Scientist: The target is the bacterial UPF0311 protein H0X00_16435: MPAELAYAFSYTGRLKEPLTIGGPYGNRTVFEVIDGKVDGLGLGGEVRSGGADWMLIGADGWARLDVRAQITLSDGAAIYAYYHGFLEINEAVQAWLARDEMTSYGDHYFRTSPRFETGHPDYQWLTHTLFVGEGHFLPNRTVEYRVFKVT

The starting design is a 94-residue minibinder: HDDYDDLDDLERRLRRLADDSPSPDERRLLRLLAAAAAYLKDERSSSSSSSSSSKSSSSSGSSGKLSSNQRWFLAFAQSIADNALQQRQRRRRQ

Backbone model:
């Protein structure tokens, strides 16, 4: 059987106003996480503050995500999430950036390779599973991801 | 110099950078952001016209200031423009 994708869970992250770094490698822009919600993993939970995306935006119109985030689930599990990804900055994304207009998952290429770490025994499977994430944008400067495990 | 002058300056800057860019992808990105800046600038003008309605009558207190969302966009687009100019300056030094 070839590898397949199966839906695992979703999460959101509400973002602060970006901090522009710039630099010689492209446009480095940091988006700090204010809060977020996790749905579909255990009893659900929250994305904590203190994580961020150290995004690199190229002149080619593509953003390269570099994210570290922390999740606490309602049953007490703590999860470290980290990932890279690619986001196409097209007309739909520009509408969200400028006007906070939400997008649908199919409006743009927005894909990530999330990895998760935890010491909680009920979620040990996260630490040896490959994942693919798909993102879209909600109002109030929020990104939402749906996460698929590779089976 | 109010915050909406910043949008106008940004639009002009983005269009000039796009016109000078040899990269079709960079031109497309810069023009997309310039169009967004123009839209937000025109939305202020439309809001000012339609602010003869009662909801916008108190806008004098915050006249010339961008909303939180507009500042979010301005910061993002300014950083892209700055990077494009920086790349231009590096190429010129060679």
């Amino acid at each position: 059987m070839p590898a397949e994708l199966a839906y695992a869970f979703s999460y959101t992250g509400r973002l602060k106003e970006p901090l522009t770094i710039g630099g010689p490698y492209g446009n480095r822009t940091v988006f700090e996480v204010i809060d977020g919600k996790v749905d579909g993993l255990g009893l659900g939970g929250e994305v904590r503050s203190g994580g961020a995306d150290w995004m690199l935006i190229g002149a080619d119109g593509w953003a390269r995500l570099d994210v570290r985030a922390q999740i606490t689930l309602s049953d007490g599990a703590a999860i470290y999430a980290y990932y890279h990804g690619f986001l196409e900055i097209n007309e739909a994304v520009q509408a969200w950036l400028a006007r906070d207009e939400m997008t649908s998952y199919g409006d743009h290429y927005f894909r990530t390779s999330p990895r998760f770490e935890t010491g909680h025994p009920d979620y040990q499977w996260l630490t040896h599973t490959l994942f693919v994430g798909e993102g879209h944008f909600l109002p109030n400067r929020t990104v939402e991801y749906r996460v698929f495990k590779v089976t | 110099h109010d915050d909406y002058d910043d949008l106008d300056d940004l639009e002009r800057r983005l269009r000039r950078l796009a016109d000078d860019s040899p990269s079709p992808d960079e031109r497309r990105l810069l023009r997309l952001l310039a169009a967004a800046a123009a839209y937000l600038k025109d939305e202020r003008s439309s809001s000012s016209s339609s602010s003869s309605s009662s909801k916008s009558s108190s806008s004098s207190g915050s006249s010339g200031k961008l909303s939180s969302n507009q500042r979010w966009f301005l910061a993002f687009a300014q950083s892209i423009a700055d990077n494009a100019l920086q790349q231009r300056q590096r190429r010129r030094r060679q």

Where do they meet?

Colleague: The binder's second helix lies against the target's Ala59 to Gly61 and the stretch from Ile89 to Arg99. Its third helix meets target Leu15 to Phe31, along with Ile57, Trp96, Leu97, Ala98 and Arg141. All structures here are predicted, and the binding outcomes are computed from them, not measured.

Scientist: What does Asp25→Ala do in the binder's second helix?

Colleague: Predicted binding is essentially unchanged. Both side chains rest against target Asp60, and binder Ala75 picks up target Glu17. Removing a negative charge beside another brings no evident benefit, so the starting design remains the template.

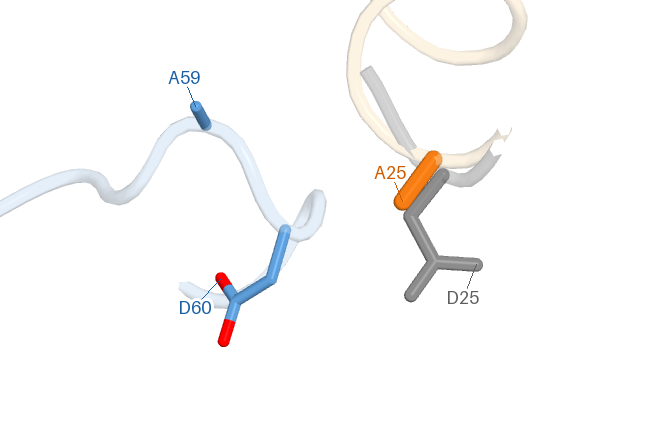
Asp25→Ala is shown with the old side chain in gray, the new one in orange, and target Ala59 and Asp60 in blue. Only one of the repeated predictions is pictured each time, with dashes for its possible hydrogen bonds; some don't hold up in repeat predictions, and the text doesn't count them.

Scientist: And Trp72→Phe, in the third helix?

Colleague: It ranks about the same. Tryptophan nestles among target Leu15, Lys16, Glu17, Pro18, Phe31, Trp96, Leu97 and Arg141. Phenylalanine keeps those neighbours but cannot make tryptophan's hydrogen bond to the Lys16 backbone. Among other shifts, binder Arg28 gains a salt bridge to target Glu91, which may compensate. Tryptophan stays.

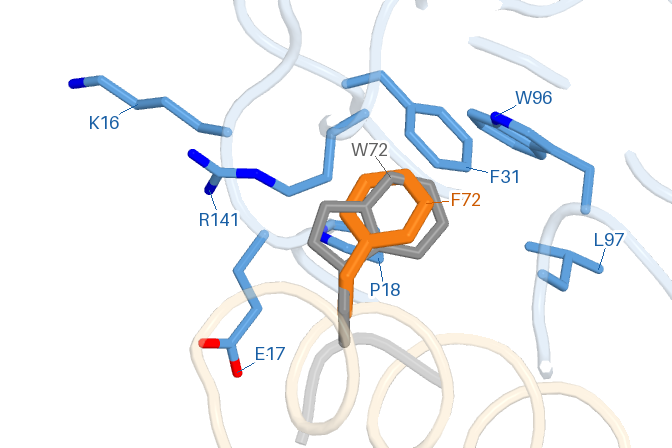
Trp72→Phe is shown with target Lys16, Pro18, Phe31 and Trp96.

Scientist: What about Trp72→Leu?

Colleague: That is a far poorer predicted binder. It has no reliable placement on the target, so I can only infer that this pocket suits a broad aromatic ring better than a smaller, branched side chain.

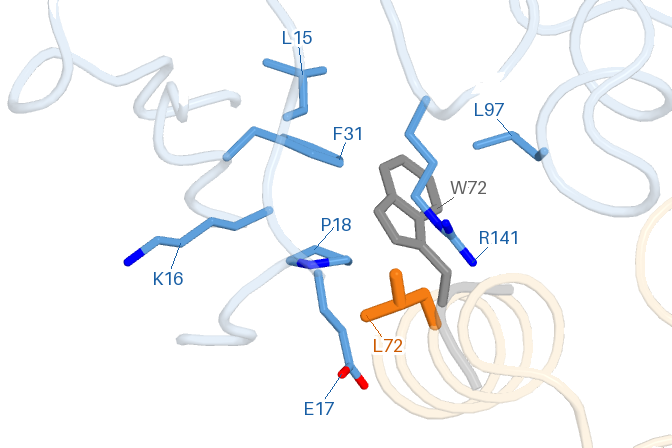
Trp72→Leu is overlaid on the earlier pose, with target Leu15, Pro18, Phe31 and Leu97.

Scientist: How does Gln87→Ala fare, further along that helix?

Colleague: The ranking hardly moves. Glutamine only grazes target Pro24 and Gly26, and alanine makes no lasting contact, so there seems little to lose.

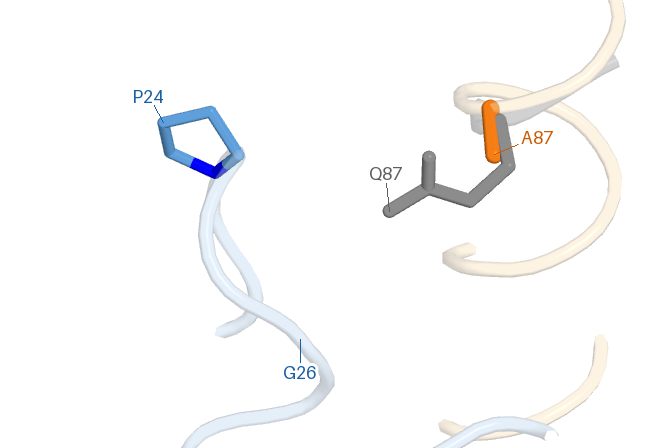
Gln87→Ala is shown with target Pro24 and Gly26.

Scientist: And Asp25→Glu?

Colleague: It is expected to be neutral. The longer acid keeps both the charge and the contact with target Asp60. Binder Arg28 again pairs with target Glu91, without apparent advantage.

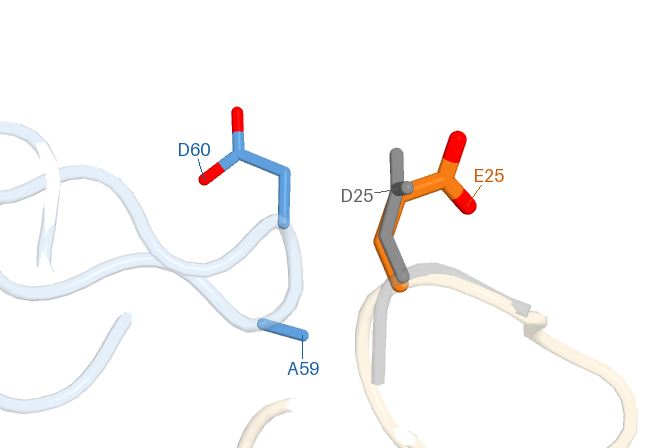
Asp25→Glu is shown with target Ala59 and Asp60.

Scientist: What happens with Ala35→Thr, in the second helix?

Colleague: This candidate is level with the template. Either residue merely brushes target Gln94, so threonine's extra hydroxyl and methyl groups appear to go unused.

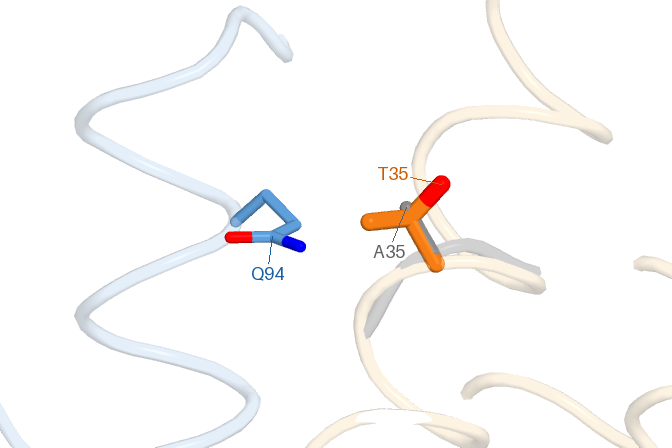
Ala35→Thr is shown with target Gln94.

Scientist: And Ser68→Pro, in the third?

Colleague: Little change is predicted. Serine's faint contact with target Arg141 disappears. Proline often disrupts helices, but it may be tolerated this close to the helix's beginning.

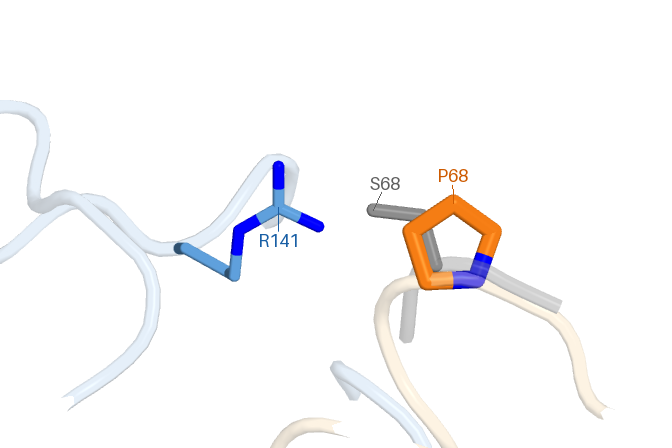
Ser68→Pro is shown with target Arg141.

Scientist: What does Leu40→Phe do in the second helix?

Colleague: It is expected to hurt. Leucine just reaches target Ala98, while the phenylalanine candidate has no dependable pose. The rigid ring may not fit, though there are no contacts to confirm that.

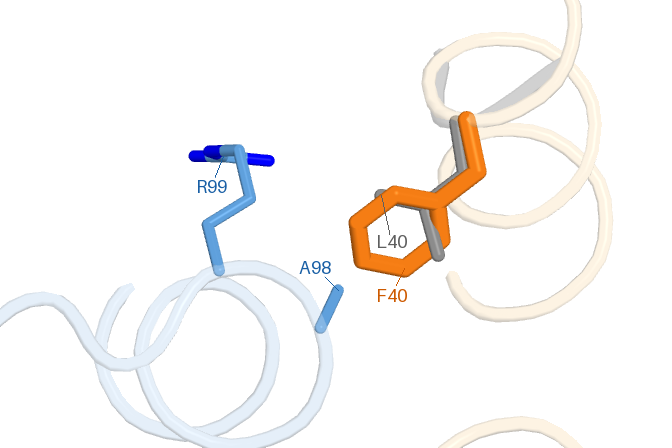
Leu40→Phe is overlaid on the earlier pose, with target Ala98 and Arg99.

Scientist: And Leu29→Phe, in the same helix?

Colleague: It is predicted to strengthen binding, and this candidate becomes the template. Leucine touches target Gly61 and Ile89; phenylalanine keeps both and adds Ala59 and Asp60. A flat ring plausibly covers the backbone around that glycine more fully. Elsewhere, binder Ile80 gains target Asn27, while binder Phe76, Asn83 and Arg90 lose some of their interactions.

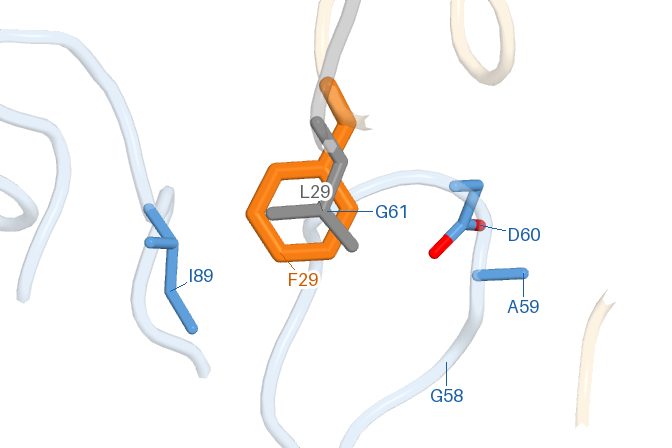
Leu29→Phe is shown with target Ala59, Asp60, Gly61 and Ile89.

Scientist: On that template, what about Gln87→Leu?

Colleague: It ranks much the same. Glutamine has no persistent partner here, whereas leucine leans on target Pro24, as does binder Arg90. That added packing seems to count for little, and glutamine stays.

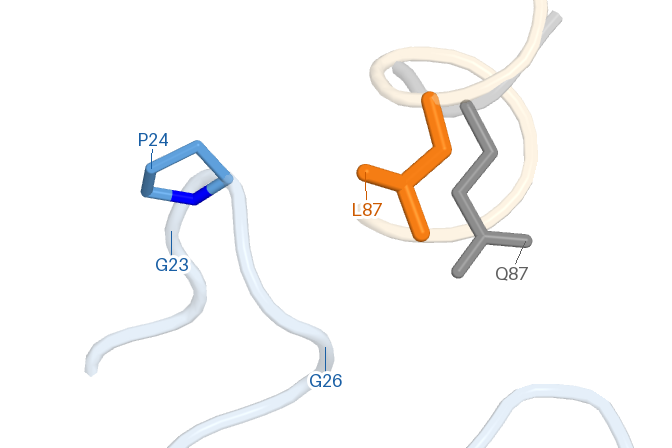
Gln87→Leu is shown with target Gly23, Pro24 and Gly26, the old binder overlaid on the new pose.

Scientist: And Phe76→Gln, in the third helix?

Colleague: Predicted binding weakens sharply. Phenylalanine lies against target Asn27, Ile57 and Leu97. Glutamine instead hydrogen-bonds to target Thr20, Asn27 and Thr29. Those bonds probably cannot repay the lost hydrophobic packing, since polar groups must give up water to form them.

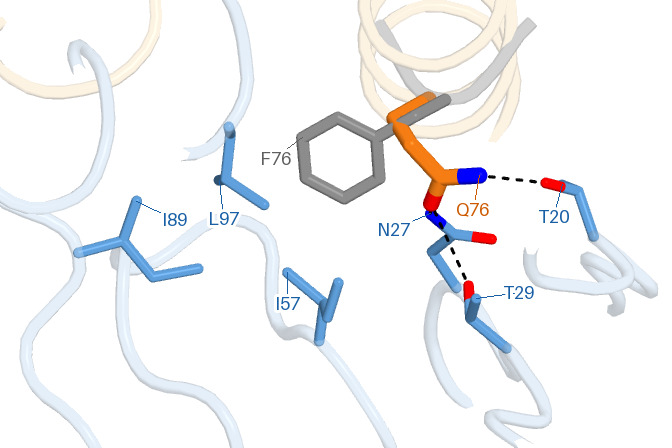
Phe76→Gln is shown with target Thr20, Asn27, Thr29, Ile57 and Leu97.

Scientist: How about Phe29→Tyr?

Colleague: It ranks worse. Tyrosine holds on to target Gly61 and Ile89 but loses Ala59 and Asp60, the very contacts phenylalanine adds. Accommodating the hydroxyl may push the ring out of place.

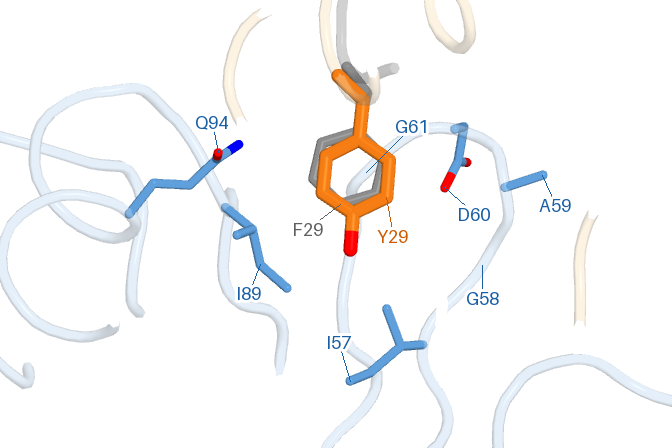
Phe29→Tyr is shown with target Ala59, Asp60, Gly61 and Ile89.

Scientist: And Phe76→Arg?

Colleague: That is expected to hurt badly. No trustworthy pose emerges, but a charge would presumably sit poorly where phenylalanine covers target Ile57 and Leu97. Like glutamine, it suggests a need for a hydrophobic side chain here.

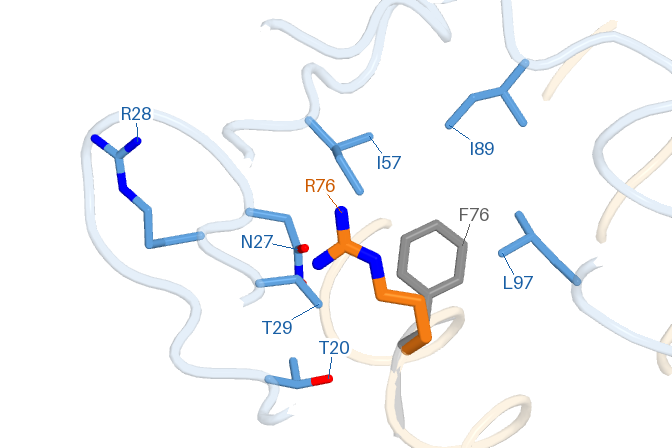
Phe76→Arg is overlaid on the earlier pose, with target Asn27, Ile57 and Leu97.

Scientist: What does Ala36→Asn do in the second helix?

Colleague: It gives a far better predicted binder, which becomes the template and retains Phe29. Alanine touches target Gln94; asparagine reaches Ala98 and hydrogen-bonds to Arg99. Its amide seems well matched to this partly polar face of the target helix. Binder Phe29 also gains a backbone hydrogen bond to target Gln94, and binder Arg90 regains target Pro24, although binder Asp25 now brings its charge close to target Asp60.

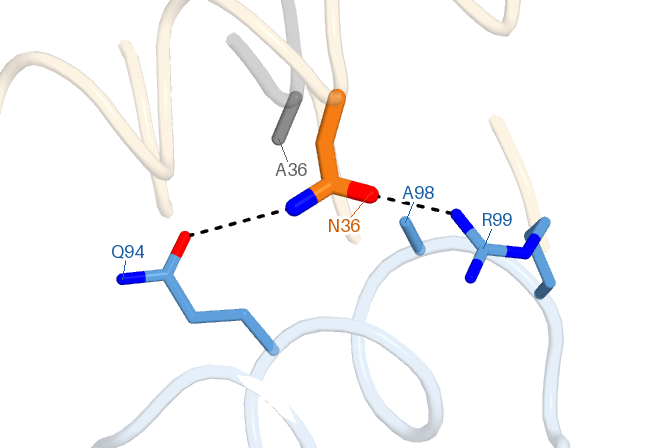
Ala36→Asn is shown with target Gln94, Ala98 and Arg99.

Scientist: How does Trp72→Phe fare on this template?

Colleague: Here it ranks worse. Both rings meet the same target residues, and neither hydrogen-bonds to Lys16. Binder Ile80 loses target Asn27, but the contacts don't clearly explain the drop. A mutation that is neutral in one background need not be so in another.

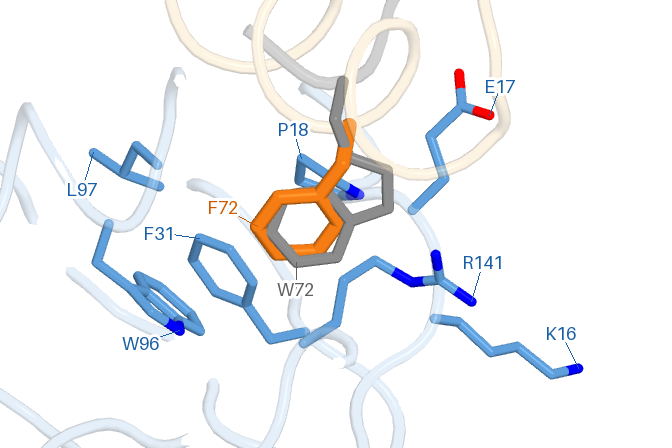
Trp72→Phe is shown with target Pro18, Phe31, Trp96 and Arg141.

Scientist: And Ser79→Gly, in the third helix?

Colleague: It is expected to help, and joins Phe29 and Asn36 in the template. Serine rests on target Thr20 and hydrogen-bonds to Asn27, while glycine scarcely reaches either. However, binder Ala75 gains target Pro18 and a backbone hydrogen bond to Thr20, and binder Asn69 trades target Arg141 for Arg99. Removing the side chain may let the helix settle closer, outweighing glycine's usual cost to helix stability.

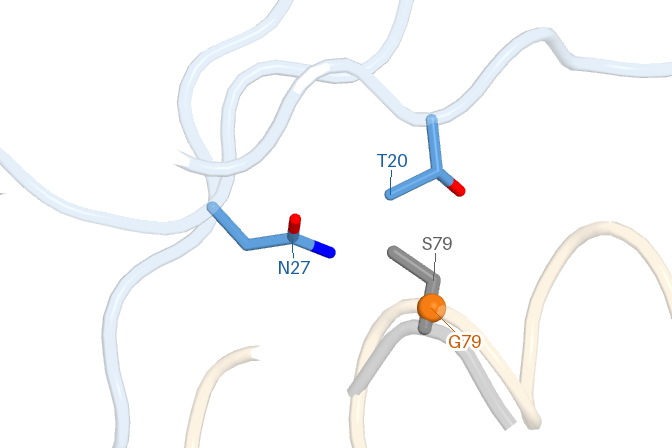
Ser79→Gly is shown with target Thr20 and Asn27.

Scientist: What about Asn83→His, a turn further on?

Colleague: There is no appreciable predicted change, so asparagine stays. Both residues touch target Asn27 and hydrogen-bond to the Gly23 backbone. Histidine adds contact with target Gly22 and Gly26, including a bond to the latter's backbone. Binder Ile80 and Gln87 lose target Asn27 and Pro24 respectively, perhaps cancelling the gain.

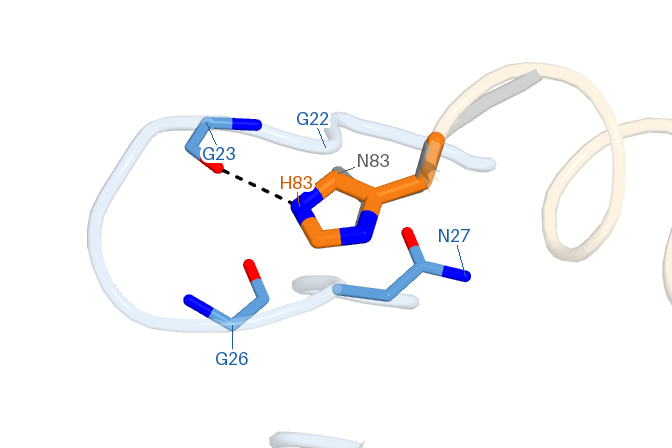
Asn83→His is shown with target Gly22, Gly23, Gly26 and Asn27.

Scientist: And Asp25→Tyr?

Colleague: It ranks alongside the template and is not kept. Tyrosine preserves the contact with target Asp60 while removing the like-charge pairing, which suggests that this repulsion costs little.

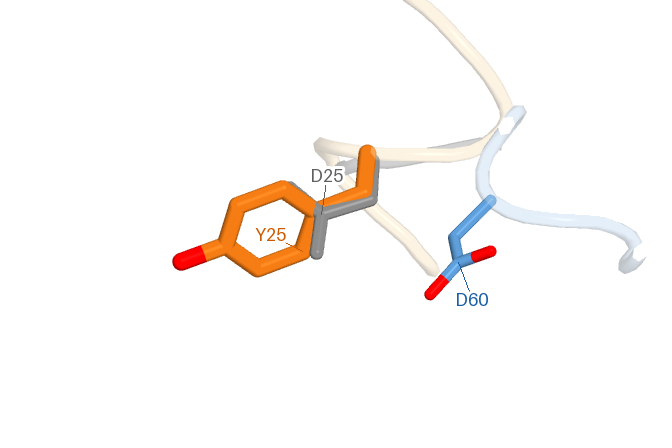
Asp25→Tyr is shown with target Asp60.

Scientist: Which design is best overall?

Colleague: The one carrying Leu29→Phe, Ala36→Asn and Ser79→Gly. It ranks far better than the start, and its interface is predicted with confidence: HDDYDDLDDLERRLRRLADDSPSPDERRFLRLLAANAAYLKDERSSSSSSSSSSKSSSSSGSSGKLSSNQRWFLAFAQGIADNALQQRQRRRRQ

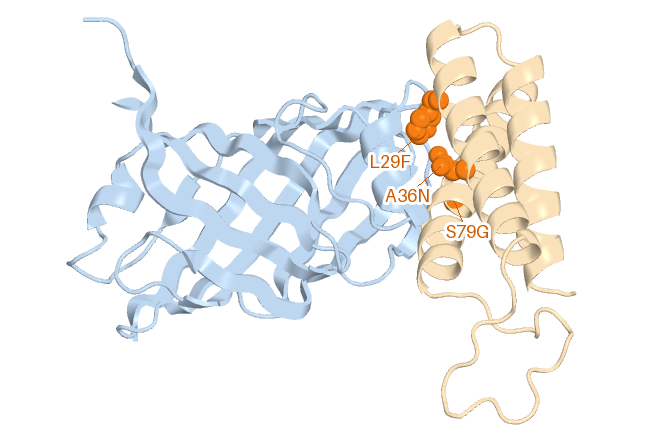
The final complex shows the target in pale blue and the binder in pale orange, with side chains that differ from the start as orange spheres.

Scientist: So what does this target want from a binder?

Colleague: The predictions favor three aromatic anchors: binder Trp72 in the pocket around target Pro18, Phe31 and Trp96; binder Phe76 over target Ile57 and Leu97; and binder Phe29 against target Gly61 and Ile89. They also favor asparagine at binder position 36, which hydrogen-bonds to target Gln94 and Arg99 in the final model, and glycine at 79, facing target Thr20 and Asn27.

On the binder, they argue against shrinking Trp72, especially to leucine, putting polar or charged residues at 76, adding a hydroxyl to Phe29, or enlarging Leu40 to phenylalanine. Positions 25, 35, 68, 83 and 87 tolerate the mutations tried, with no predicted gain even where contacts are added.